Side-chain replacements in a nanobody against a DUF2524 family protein

The target was a DUF2524 family protein from Companilactobacillus.

Target sequence: MIVNEDVLAISRAVDQLSKVSEEIGRTTEQIENVEEEQYLATLQGIDDPTYQYQIDNLRCHRDDLDIDKSKARTDVYEKFEHYYS

Starting nanobody, numbered sequentially along the chain: QVQLVESGGGLVQAGGSLRLSCAASGRTSSIFVMGWFRQAPGKEREIVGAIFWRPGNTYYADSVRGRVTISRDYAQNTVYLQMNSLKPEDTAVYYCAASTTPLTGGISAEEKYDYWGQGTQVTVSS

Predicted complex (target, then binder):
């Protein structure tokens, strides 16, 4: 079987976009879970600043992933353009 | 793959100060949290403090609060532990540790840290 390198490049680019998108979703769910834990601790009178530290850290990670997603989207577009050129 | 190398340990008199360094290399962009742990002879290893790599929040164990400061050199991927007002009970092997996954819960839990240095000895004489 002959494998077209352009088709492989498209497949890898689409896989990368999908992977980053899934990680954004997981990170968002992690943020929501820590926010819920923080709220429950507050109801019990516990003031633990590490909940907010975890949230801030996860938000920084998601910001990086948003940039990666933008790059991955552009890469997919460019790979399709090359293939049809 | 992250490699951690501690340095700056040694012998110091009670009341003195010491700064430990932890240089990170390899895939350092995957680091979320850097922690300092210590293990005194005959005791379990315990957290001293930690820094969230971004945006730089720090946590300190109650036993050292007010006497230690953790800082980072973002450009050189190095974390520092500044210890002041040292006491004989601070004598221990100090370890640098890193978590390469988002740390949710358990900042003091050793199992959350997947990379460790070999340790550096700090001895505080009376």
């Amino acid at each position: 079987m002959i494998v077209n390198e352009d088709v492989l490049a498209i497949s890898r680019a689409v896989d990368q976009l999908s992977k980053v998108s899934e990680e954004i979703g997981r990170t968002t769910e992690q943020i929501e879970n820590v926010e819920e834990e923080q709220y429950l601790a507050t109801l019990q009178g516990i003031d633990d600043p590490t909940y907010q530290y975890q949230i801030d850290n996860l938000r920084c990670h998601r910001d990086d992933l948003d940039i990666d997603k933008s790059k991955a989207r552009t890469d997919v577009y460019e790979k399709f353009e090359h293939y049809y050129s | 793959q992250v490699q951690l190398v501690e340095s700056g340990g040694g012998l110091v008199q009670a009341g003195g100060s010491l700064r430990l360094s932890c240089a990170a290399s390899g895939r350092t962009s995957s680091i979320f949290v850097m922690g300092w742990f210590r293990q005194a002879p005959g005791k379990e290893r315990e957290i001293v403090g930690a820094i969230f790599w971004r945006p730089g929040n720090t946590y300190y164990a109650d036993s050292v609060r007010g006497r230690v400061t953790i800082s980072r050199d973002y450009a050189q991927n190095t974390v520092y532990l500044q210890m002041n007002s040292l006491k004989p009970e601070d004598t221990a092997v100090y370890y640098c540790a890193a978590s390469t996954t988002p740390l949710t819960g358990g900042i003091s839990a050793e199992e959350k840290y997947d990379y460790w240095g070999q340790g550096t000895q700090v001895t505080v004489s009376s």

All structures and binding effects described here came from computation, not from measurement.

Step 1. P55A against the target: predicted to be favorable. The proline in the binder's CDR2 loop had rested against target D56 and C60. Alanine kept the D56 contact and exchanged C60 for target N57, to which it also made a backbone hydrogen bond. Binder F32 gained a backbone hydrogen bond to the same asparagine. Removing the proline ring frees a backbone NH and relaxes the chain, which may have let the loop settle against the helix. P55A was carried forward.

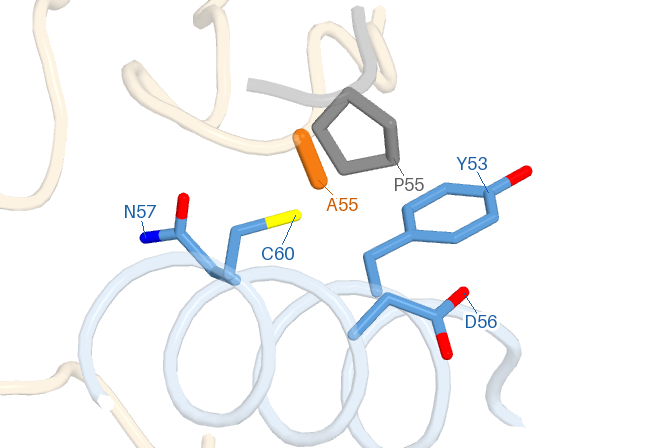
P55A, with the old side chain in gray, the new one in orange, and target Y53, D56, N57 and C60 in blue. Each close-up shows one of several predicted models, with close polar atoms joined by dashes; a bond that most other predictions lack is treated as absent in the text.

Step 2. When introduced into the running best, T58Y was predicted to impair binding. Both threonine and tyrosine at this CDR2 position only grazed target Y53, so the larger ring added little. In CDR3, binder L103 lost its backbone hydrogen bond to target Q54, suggesting an indirect cost. Threonine was retained.

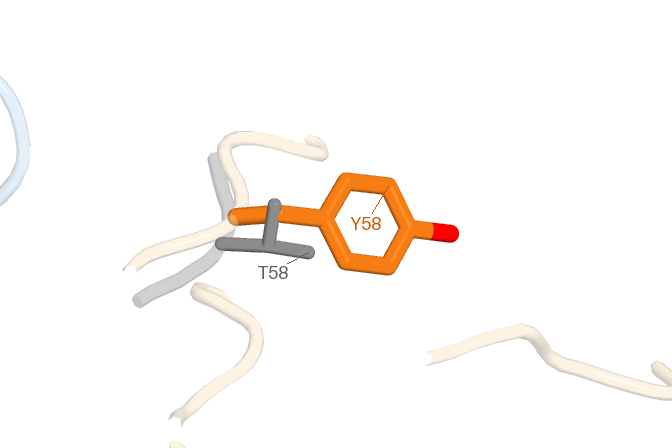
T58Y, with no target residue near enough to be drawn.

Step 3. The call for F52Q was that predicted binding fell sharply. In CDR2, the phenylalanine had lain across target T50, Y53, Q54 and N57, spanning about two turns of helix. With glutamine, the complex could not be modelled reliably, so there were no new contacts to inspect. A flexible, polar amide was probably a poor substitute for the broad, nonpolar ring, and F52 stayed.

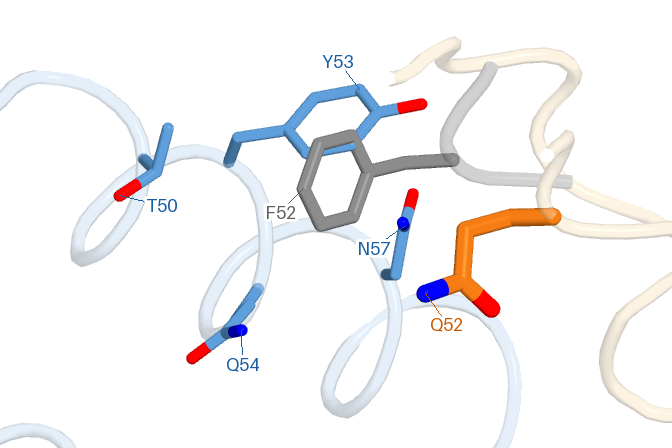
F52Q beside target T50, Y53, Q54 and N57.

Step 4. The F52H variant, modelled in complex with the target, was seemingly a far weaker binder. Again, no dependable binding arrangement emerged. Histidine preserves a flat aromatic ring but is smaller and more polar than phenylalanine, so aromatic character alone appeared insufficient for the patch around target Y53 and Q54. The running best was unchanged.

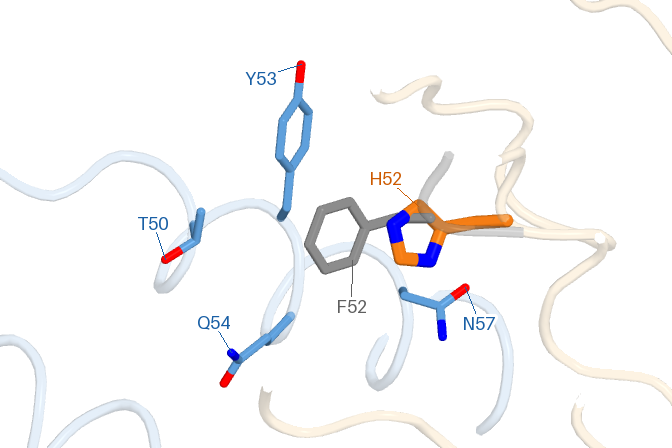
F52H beside target T50, Y53, Q54 and N57.

Step 5. P102H against the target: computed to be unfavorable. This CDR3 proline had touched target Q30, Q54 and L58. Histidine preserved those contacts and added a hydrogen bond to Q30, but the neighboring binder residue, L103, lost its backbone hydrogen bond to target Q54. Proline may have held the loop in a shape worth more than the new polar contact, and it was kept.

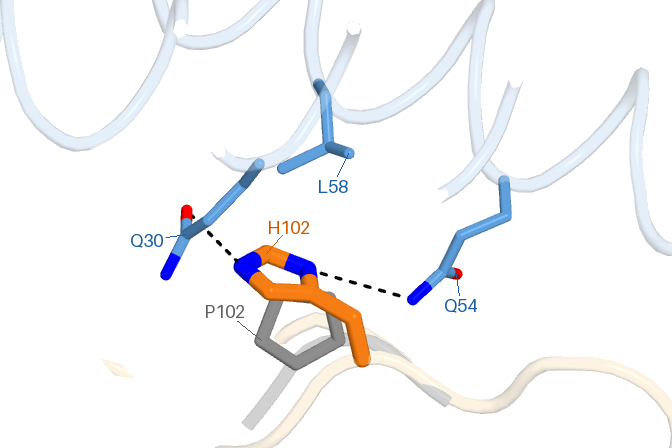
P102H with target Q30, Q54 and L58.

Step 6. When introduced into CDR1, V33M impaired predicted binding. Valine had only brushed target Q54, and the longer methionine made similarly marginal contact with target Q54 and N57. These contacts did not explain the decline. The replacement was dropped.

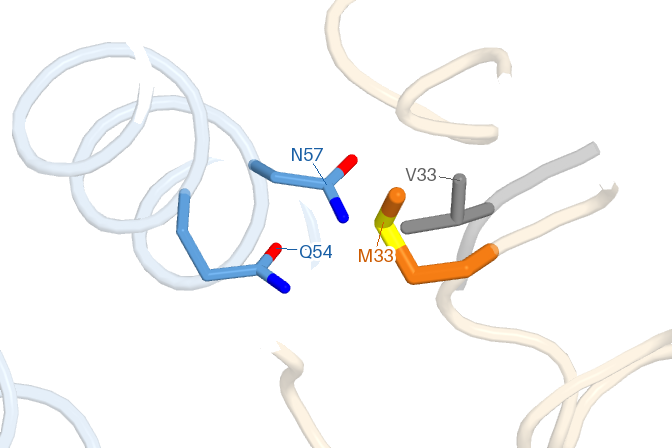
V33M near target Q54 and N57.

Step 7. For R54Y, the call was a large rise in predicted binding. The CDR2 arginine had lain against target C60 and H61, hydrogen-bonded to H61 and formed a salt bridge with D64. Tyrosine gave up those polar side-chain interactions but kept the backbone hydrogen bond to target N57 and packed against N57, C60 and H61. Binder W53 also gained a backbone hydrogen bond to target N57. A ring covering this stretch of helix apparently outweighed the salt bridge, an interaction that often contributes little when exposed to water. R54Y joined P55A in the running best.

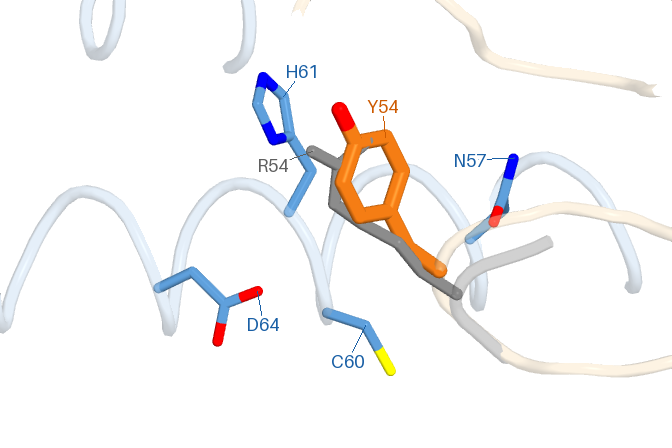
R54Y with target N57, C60, H61 and D64.

Step 8. Modelled with the target, the Y54N variant appeared to be a weaker binder. Asparagine added a hydrogen bond to target N57 and still touched H61, but no longer reached C60. Binder W53 lost its backbone hydrogen bond, and binder A55 lost contact with target D56. As with arginine, a polar interaction seemed not to make up for the absence of the ring. Tyrosine remained.

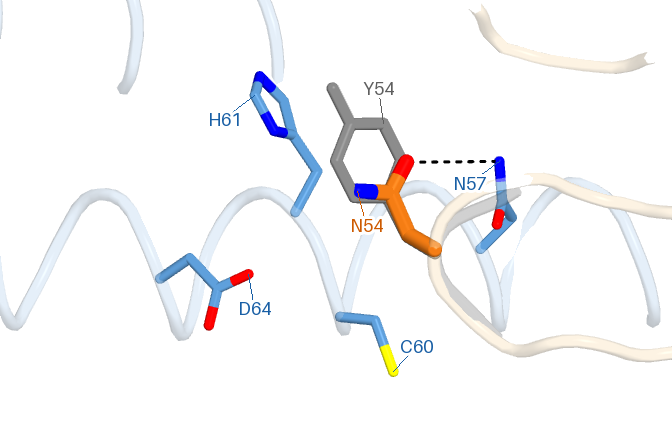
Y54N with target N57, C60, H61 and D64.

Step 9. T100R against the target: no appreciable effect predicted. Neither threonine nor arginine at this CDR3 position made lasting contact with the target, so the added length and positive charge evidently found no partner. The running best kept T100.

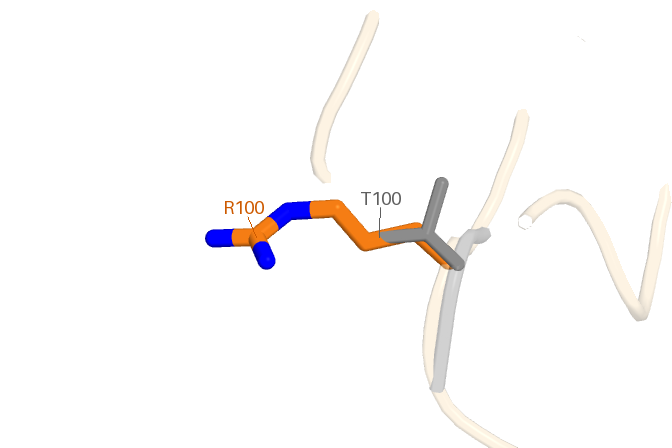
T100R, with no target residue close enough to appear.

Step 10. When placed in the running best, F52L was predicted to impair binding severely. Leucine retained contact with target Y53 and N57 but not with T50 or Q54. Other CDR2 contacts also disappeared, including the backbone hydrogen bond from binder W53 to target N57. Taken with the glutamine and histidine results, this suggested that the site needed the size, flatness and nonpolar character of phenylalanine together. F52 was retained.

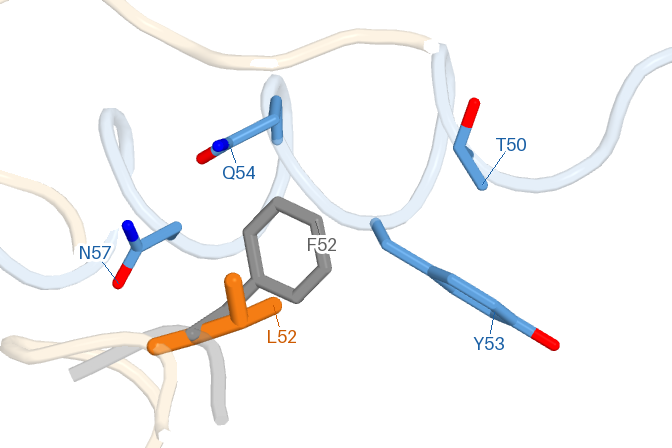
F52L beside target T50, Y53, Q54 and N57.

Step 11. The call for N57D, in the binder's CDR2, was that predicted binding stayed about flat. Aspartate leaned on target Y53 as asparagine had. It brought a negative charge close to that of target D56, while binder Y59 gained contact with target T50. Any repulsion may have been weak or offset. The replacement was not adopted.

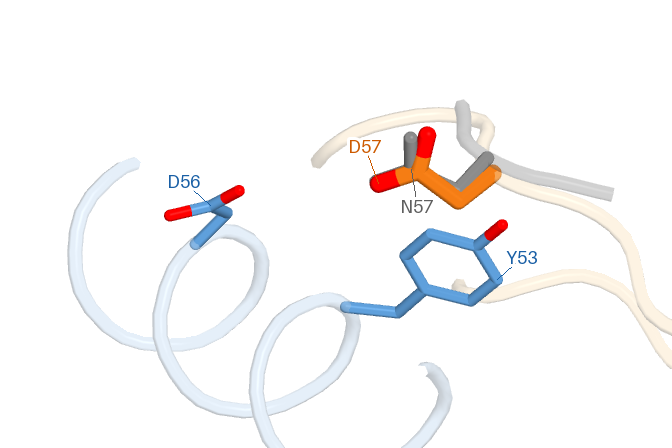
Binder replacement N57D near target Y53 and D56.

Step 12. The F32L/Y54R variant, modelled in the complex, seemed to bind more weakly. In CDR1, leucine kept the backbone hydrogen bond to target N57 and the contact with L58, but lost H61. Arginine restored the salt bridge to target D64, while binder W53 again lost its backbone hydrogen bond. Step 7 made the loss of tyrosine a likely cause, although this pair alone could not separate the two effects. Neither replacement was kept.

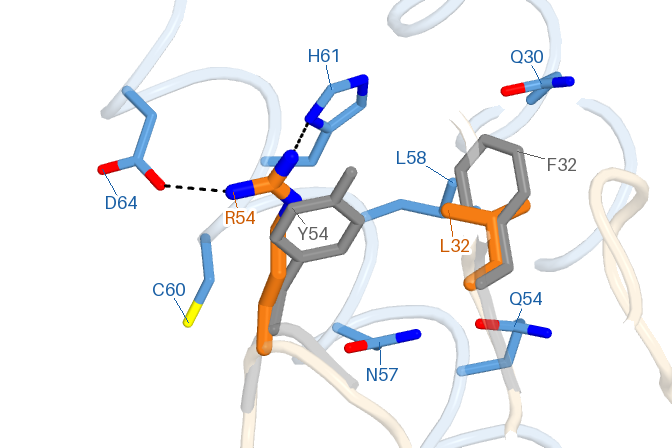
F32L/Y54R with target Q30, Q54, N57, L58, C60, H61 and D64.

Step 13. A55L against the target: predicted to be strongly unfavorable. Leucine preserved alanine's contacts with target D56 and N57 and also reached Y53. However, binder Y54 lost target C60, binder F32 lost target H61, and binder W53 lost its backbone hydrogen bond. Since alanine had also outperformed proline, this position probably needed a small residue that let its neighbors sit close to the helix. A55 stayed.

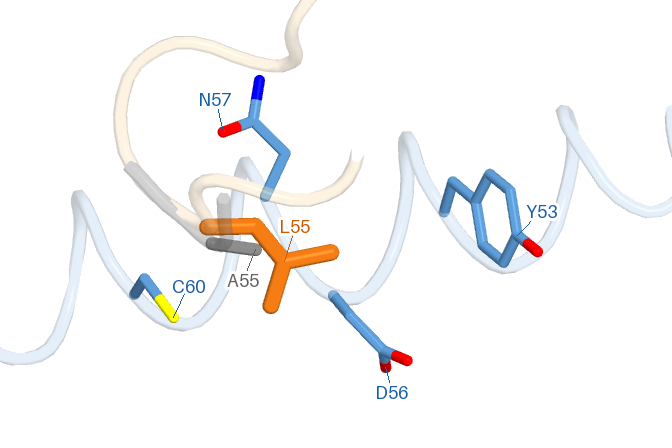
A55L among target Y53, D56, N57 and C60.

Step 14. When introduced together into the binder, N57S/G105T improved predicted binding. Serine in CDR2 maintained the contact with target Y53. In CDR3, glycine had only skimmed target D48, T50 and Y51, whereas threonine packed against D48 and Y51 and made a backbone hydrogen bond to T50. Binder T104 also gained packing and a backbone hydrogen bond with target T50, although binder F32 lost target H61. The new contacts suggested a better-seated CDR3, but neither replacement was tested alone, so the gain belonged to the pair. Both were carried forward.

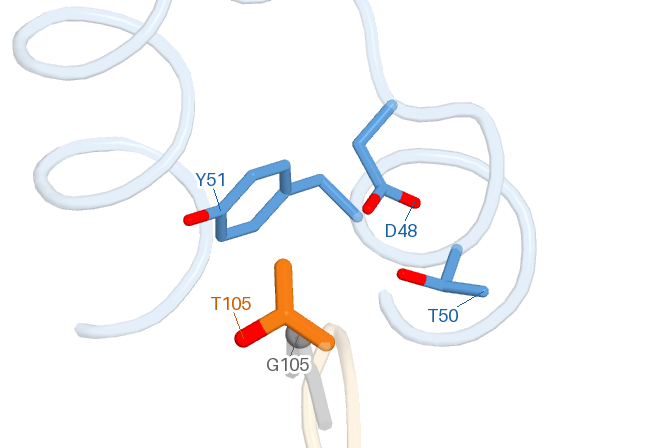
G105T with target D48, T50 and Y51.

Step 15. For F32L/P102E, the call was that predicted binding went down. Leucine reproduced phenylalanine's contacts with target N57 and L58. Glutamate traded proline's packing against target Q54 and L58 for Q30 and V34, with a hydrogen bond to N33 and a backbone hydrogen bond to Q54. Farther along CDR3, binder T104 lost its backbone hydrogen bond to target T50 and its contact with Y51. This resembled the loop disturbance seen with P102H, though either replacement could have contributed. The pair was set aside.

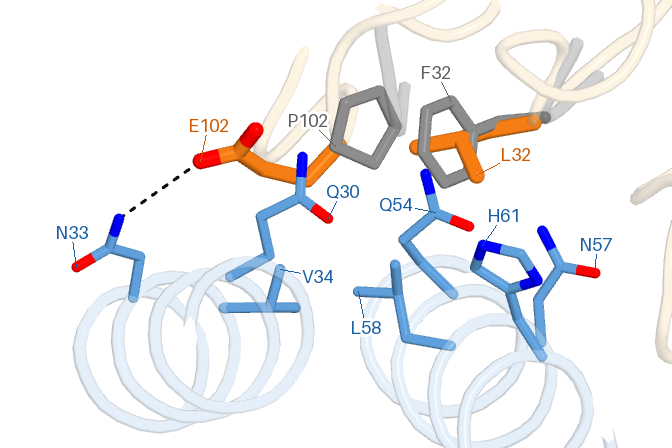
F32L/P102E with target Q30, N33, V34, Q54, N57, L58 and H61.

Step 16. The variant with F32L alone, modelled with the target, seemed to bind about as well as the running best. Leucine kept the backbone hydrogen bond to target N57 and the contact with L58. Losses elsewhere, including a hydrogen bond from binder framework residue Y74 to target D64, carried no evident net cost. This result pointed to P102E as the likely source of the decline in step 15. F32 was left in place.

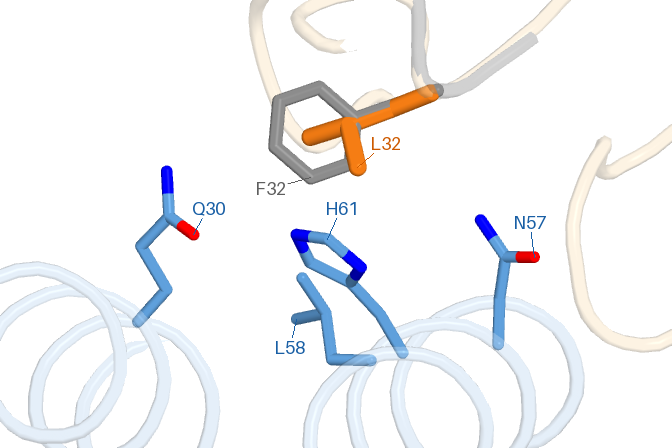
F32L near target Q30, N57, L58 and H61.

The best design overall carried R54Y/P55A/N57S/G105T. It was predicted to bind far better than the starting nanobody, and its interface was modelled with confidence.

Final sequence: QVQLVESGGGLVQAGGSLRLSCAASGRTSSIFVMGWFRQAPGKEREIVGAIFWYAGSTYYADSVRGRVTISRDYAQNTVYLQMNSLKPEDTAVYYCAASTTPLTTGISAEEKYDYWGQGTQVTVSS

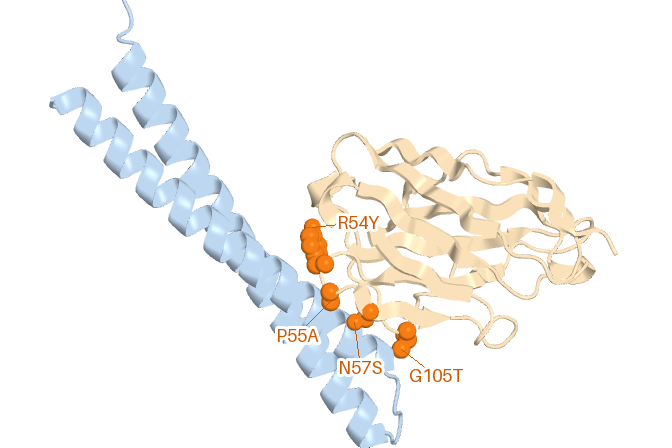
The whole final complex, with the target in pale blue, the binder in pale orange, and the side chains that differ from the start as orange spheres.

Against this target, the predictions favored a CDR2 lying closely along the helix from target T50 to H61, with the backbones of binder residues 53 to 55, and of residue 32 in CDR1, hydrogen-bonded to target N57. The preferred binder side chains were phenylalanine at 52 for broad nonpolar contact, tyrosine at 54 to cover target N57, C60 and H61, and a small alanine at 55. In CDR3, the predictions favored proline at 102 against target Q54 and L58, with binder L103 and T104 making backbone hydrogen bonds to target Q54 and T50, respectively. Threonine at 105, against target D48 and Y51, was favored in combination with serine at 57. Leucine at binder position 32, aspartate at 57 and arginine at 100 were tolerated without benefit.

The predictions argued against smaller or more polar side chains at binder position 52, arginine or asparagine at 54, proline or a bulky residue at 55, loss of the proline at 102, and the larger residues tried at the marginal positions 33 and 58. An added hydrogen bond or salt bridge was generally a poor trade when it came with the loss of a neighboring residue's backbone hydrogen bond to the target.